Scientist: The target is a pentatricopeptide repeat-containing protein from Gossypium.

Target sequence: MACAKLGILKLERIFHELSVNGLKPDVYTYVIMINGFCKEGLPDEAYQLFRSMGDNDCLPDRRCYNVIIQGYL

Starting minibinder: SNKANRTPKEREELKEDDRNLKLIEKAFAKAIKAGDRAKAAFLLDIYIRLAKHSGVKESLLAGLEPKKMSKDELIEALKYLKRVVKDFIN

All structures and effects on binding discussed here come from computation, not experiment.

Assess whether editing the binder's Phe42 to Trp damages binding to the target.

Colleague: It doesn't; predicted binding improves. Both rings lie against the target's Tyr47 and Tyr72 from the binder's second helix, and the larger indole plausibly covers them better. Nearby, the binder's Ile46 trades target Phe50 for Tyr65. This design becomes the reference, the best so far, on which further edits are made.

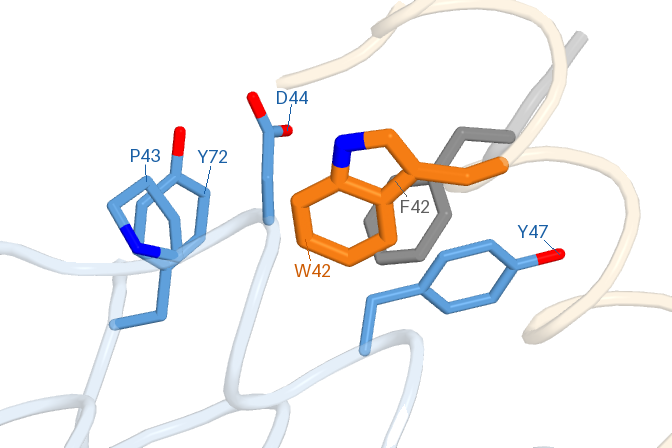
Phe42 to Trp near target Tyr47 and Tyr72, with the old side chain gray, the new one orange and target residues blue. Each close-up shows one of several predicted models, with close polar atoms joined by dashes; the text counts only contacts that most of the models share.

Scientist: Would Asn20 to Ser with Arg49 to Met strengthen the binder's grip?

Colleague: No, the predicted grip is far weaker. Asn20, on the first helix, hydrogen-bonds to the target's Asn66 and Gln70 and touches Ile69. Arg49, on the second, rests against target Phe50 and Tyr65 and hydrogen-bonds to the Tyr65 backbone. Serine may be too short and methionine cannot donate that bond, but the variant has no reliable placement, and either edit could be responsible.

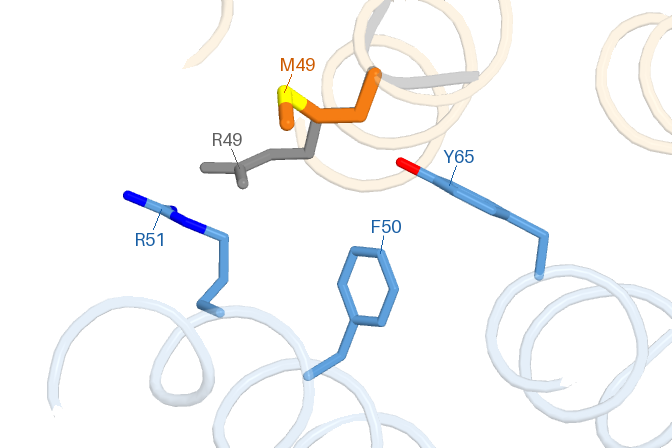
Arg49 to Met, laid onto the earlier design's pose, near target Phe50, Arg51 and Tyr65.

Scientist: Do Arg19 to Asn, Arg49 to His and Leu50 to Val strengthen the binder's hold?

Colleague: No, predicted binding gets much weaker, and the binder's position becomes uncertain. Arg19 has no lasting target contact, while Arg49 and Leu50 both lean on the target's Tyr65. Shortening both could strip cover from that ring, though the edits can't be judged separately.

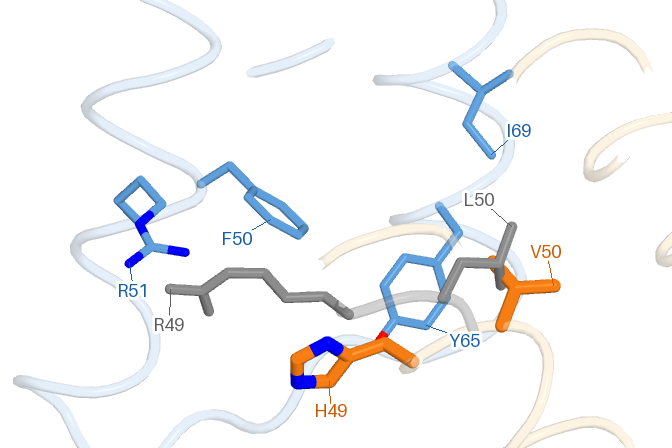
Arg49 to His and Leu50 to Val near target Phe50, Arg51, Tyr65 and Ile69.

Scientist: Say what the binder's His53 to Asn does to the interaction.

Colleague: It loosens the modelled interaction. Both residues touch the target's Tyr65 from the second helix, so no partner is lost. A small polar amide probably offers that tyrosine a poorer surface than a ring does.

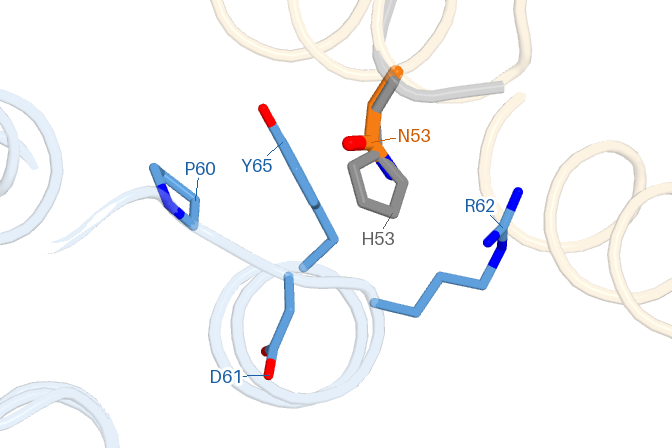
His53 to Asn near target Asp61, Arg62 and Tyr65.

Scientist: Assess whether the binder's Asn20 to Gln damages binding.

Colleague: It does; predicted binding suffers badly, and no dependable pose emerges. Glutamine keeps the amide but adds a carbon, which may push it out of register with the target's Asn66 and Gln70. Hydrogen bonds need the right geometry as well as the right chemical group.

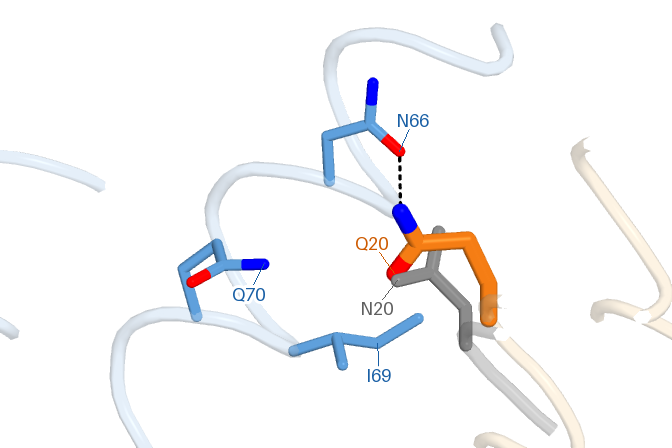
Asn20 to Gln near target Asn66, Ile69 and Gln70.

Scientist: Would Leu50 to Phe strengthen the binder's grip?

Colleague: No, it weakens the predicted grip. Leucine sits against the target's Tyr65, and a rigid, bulkier ring may not fit the same space. That is only an inference, since the variant can't be placed with confidence.

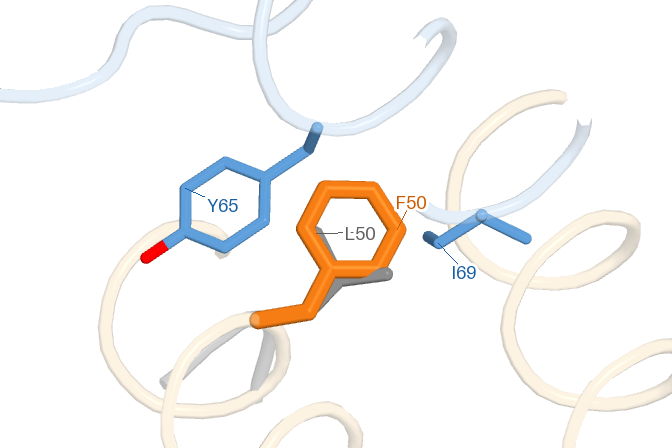
Leu50 to Phe near target Tyr65 and Ile69.

Scientist: Does His53 to Phe strengthen the binder's hold?

Colleague: Yes, it strengthens predicted binding. In the reference, histidine touches only the target's Tyr65, whereas phenylalanine also meets Asp61 and Arg62. Together with the asparagine result, this suggests the site rewards a broad, nonpolar ring. Phe53 joins Trp42 in the new reference.

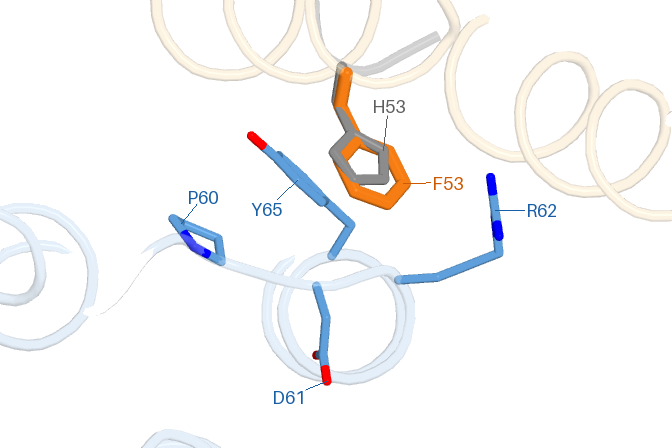
His53 to Phe near target Asp61, Arg62 and Tyr65.

Scientist: Say what taking the binder's Trp42 back to Phe does to the interaction.

Colleague: It loosens the computed interaction. Phenylalanine still meets the target's Tyr47 and Tyr72, presumably with less surface. The binder's Asp45 also gains contact with Tyr47 but loses a salt bridge to target Arg51. Trp42 stays.

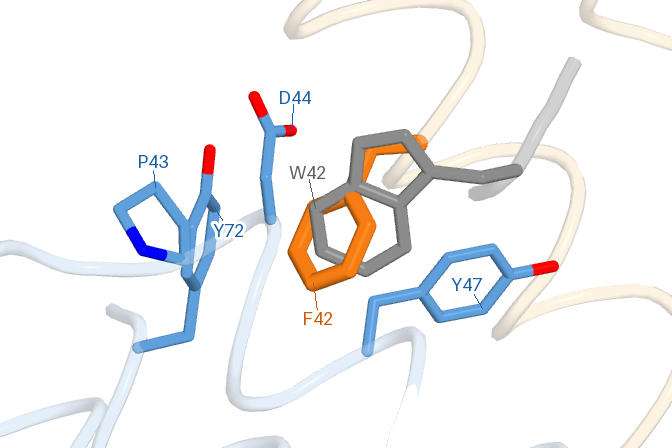
Trp42 to Phe near target Pro43, Asp44, Tyr47 and Tyr72.

Scientist: Assess whether the binder's Ile46 to Arg damages binding.

Colleague: It does; predicted binding falls sharply, leaving no trustworthy pose. Ile46 sits midway along the second helix, against the target's Tyr47 and Ile69. Burying a long, charged side chain in that hydrophobic patch would probably be costly.

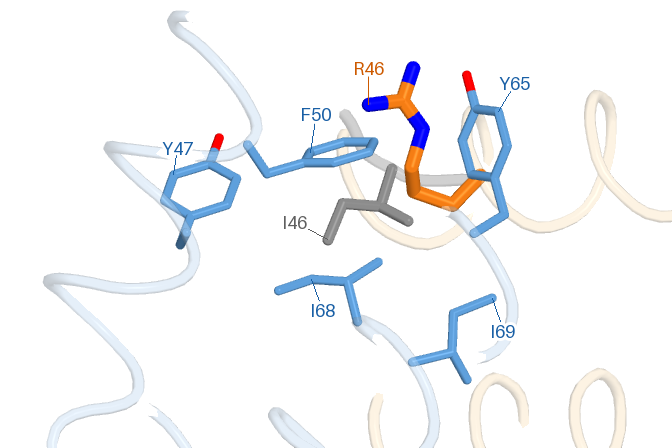
Ile46 to Arg near target Tyr47, Phe50, Tyr65, Ile68 and Ile69.

Scientist: Would Lys39 to Arg with Lys52 to Ile strengthen the binder's grip?

Colleague: Yes, binding is predicted to strengthen. Early in the second helix, Arg39 keeps lysine's packing and hydrogen bond with the target's Tyr72 and adds a salt bridge to Asp44. The binder's Trp42 gains a hydrogen bond to that aspartate too. Position 52 has no steady target contact with either residue. Arginine's longer reach is an appealing explanation, but neither edit is tested alone. Both enter the reference.

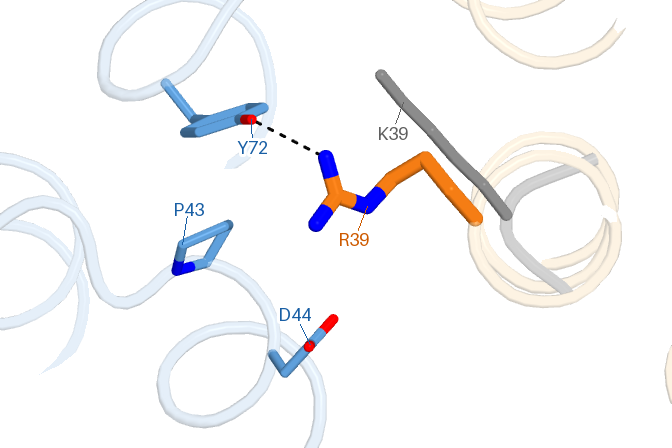
Lys39 to Arg near target Pro43, Asp44 and Tyr72.

Scientist: Do Trp42 to Phe, Ser59 to Ala and Ile75 to Val strengthen the binder's hold?

Colleague: No, modelled binding gets weaker. Phe42 keeps the target's Tyr47 and Tyr72 but loses the contact with Pro43 and the hydrogen bond to Asp44. Binder positions 59, in a loop, and 75, in the third helix, form no persistent target contacts before or after, though indirect effects are possible.

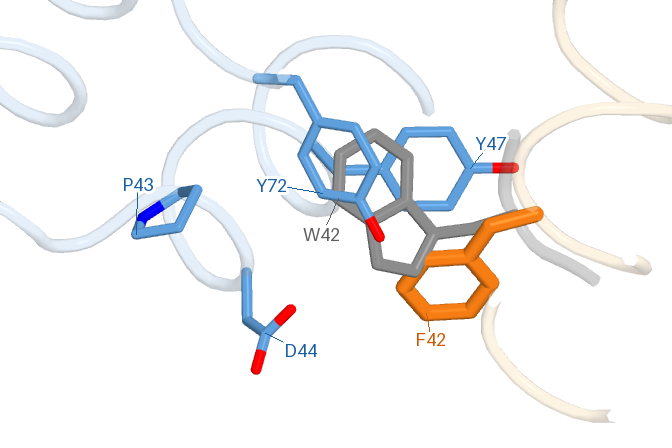
Trp42 to Phe near target Pro43, Asp44, Tyr47 and Tyr72.

Scientist: Say what the binder's Trp42 to Phe does on its own in this reference.

Colleague: It loosens the predicted interaction, so this edit is enough to cause a decline without the other two. The same links to the target's Pro43 and Asp44 disappear; phenylalanine has no ring NH to donate. The binder's Asp45 also comes away from target Tyr47, and its Ile46 from Tyr65.

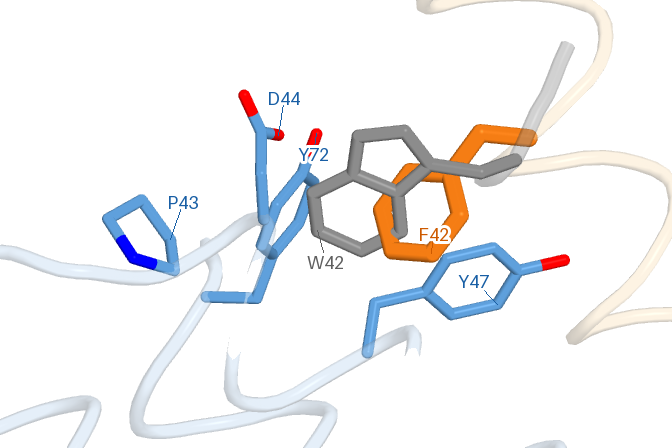
Trp42 to Phe beside target Pro43, Asp44, Tyr47 and Tyr72.

Scientist: Assess whether the binder's Trp42 to Met, Arg49 to Gln and Phe53 to Trp damage binding.

Colleague: They do; predicted binding suffers greatly, with no convincing placement. Three second-helix contacts change at once. Met42 removes the ring beside the target's Tyr47 and Tyr72, Gln49 shortens the reach toward Tyr65, and Trp53 adds bulk by Asp61 and Arg62. Any of them could contribute.

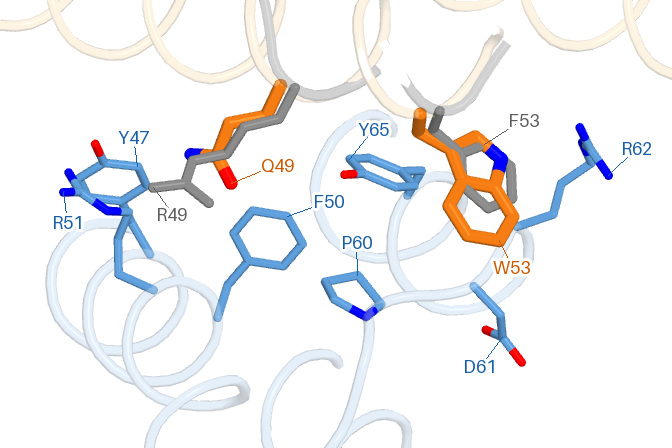
Phe53 to Trp and Arg49 to Gln near target Arg51, Asp61, Arg62 and Tyr65.

Scientist: Would Ala38 to Gln, Trp42 to Phe and Leu60 to Asp strengthen the binder's grip?

Colleague: Yes, they strengthen predicted binding, and all three enter the reference. Phe42 now lies against the target's Asp44 and Tyr47, giving up Pro43, Tyr72 and the hydrogen bond, while the binder's Ile46 picks up Tyr72. Position 38, in the second helix, and position 60, in a loop, have no stable target contact in either form. Since Phe42 alone does worse, one or both of its companions apparently matter, but the contacts don't show how.

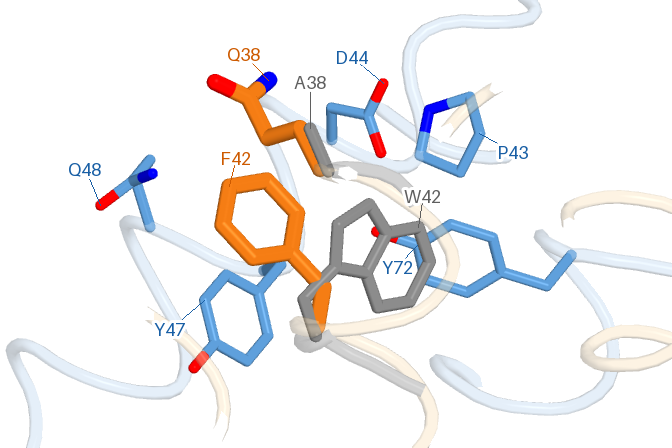
Trp42 to Phe and Ala38 to Gln near target Asp44, Tyr47, Gln48 and Tyr72.

Scientist: Does Glu16 to Gln strengthen the binder's hold?

Colleague: No, predicted binding stays roughly where it was. This first-helix residue still rests against the target's Arg62 but loses its hydrogen bond to Asn66. Neither that bond nor the charge seems essential. The reference keeps Glu16.

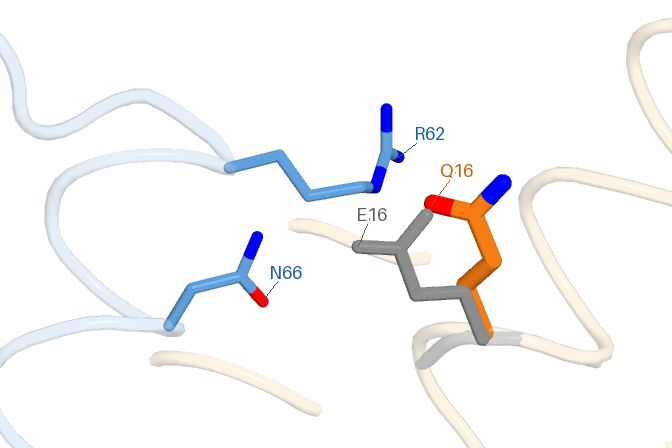
Glu16 to Gln near target Arg62 and Asn66.

Scientist: Say what the binder's Phe42 to Ala does to the interaction.

Colleague: It loosens the modelled interaction. Alanine touches the target's Tyr47 and Tyr72, but a methyl group offers much less surface than a ring. Contacts shift elsewhere too: the binder's Arg39 loses its salt bridge to target Asp44, and its Ile46 leaves Tyr65. New ones, such as binder Ala27 with target Leu73, apparently don't compensate.

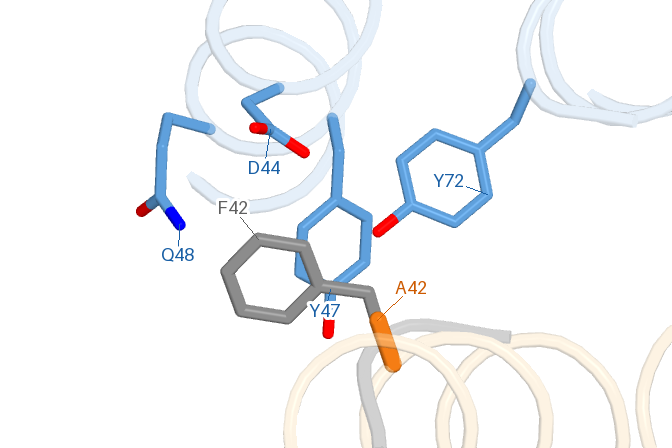
Phe42 to Ala near target Asp44, Tyr47, Gln48 and Tyr72.

Scientist: Which design comes out best overall?

Colleague: The reference from the round that brings in Gln38 and Asp60. It also carries Arg39, Ile52 and Phe53, with position 42 back at its original phenylalanine. Its interface is confidently modelled, and its predicted binding is far better than the starting design's.

Final sequence: SNKANRTPKEREELKEDDRNLKLIEKAFAKAIKAGDRQRAAFLLDIYIRLAIFSGVKESDLAGLEPKKMSKDELIEALKYLKRVVKDFIN

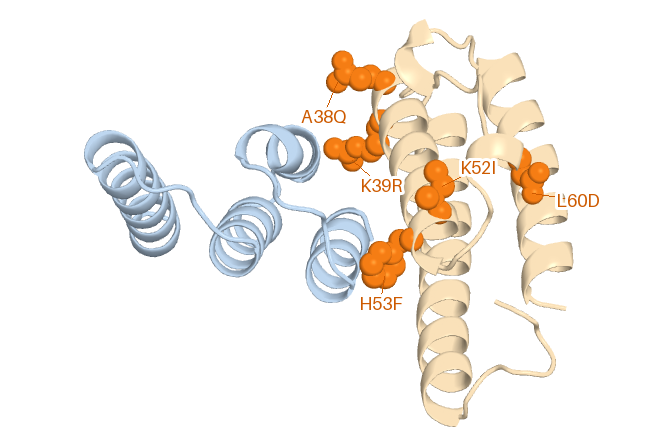
The final complex, with the target pale blue, the binder pale orange and side chains that differ from the start as orange spheres.

Scientist: What does this target want from a binder?

Colleague: The predictions favor a second helix that covers the target's Tyr47, Tyr65, Ile69 and Tyr72. On the binder, that means hydrophobic Ile46 at the center, Leu50 and Phe53 against target Tyr65, and an aromatic ring at 42. Tryptophan beats phenylalanine there whenever only that position differs, although the best design has phenylalanine.

Polar contacts surround this core. The binder's Asn20 hydrogen-bonds to target Asn66, while its Glu13 and Asp17 pair with target Arg62, Arg39 with Asp44, and Asp45 with Arg51. Those salt bridges aren't tested individually. The binder's Arg49 looks worth keeping despite the nearby positive charge of target Arg51, though every replacement comes with other edits. Position 16 tolerates a neutral amide.

On the binder, the predictions argue against arginine at 46, a longer amide at 20, a bulky ring at 50, and small replacements for the rings at 42 and 53.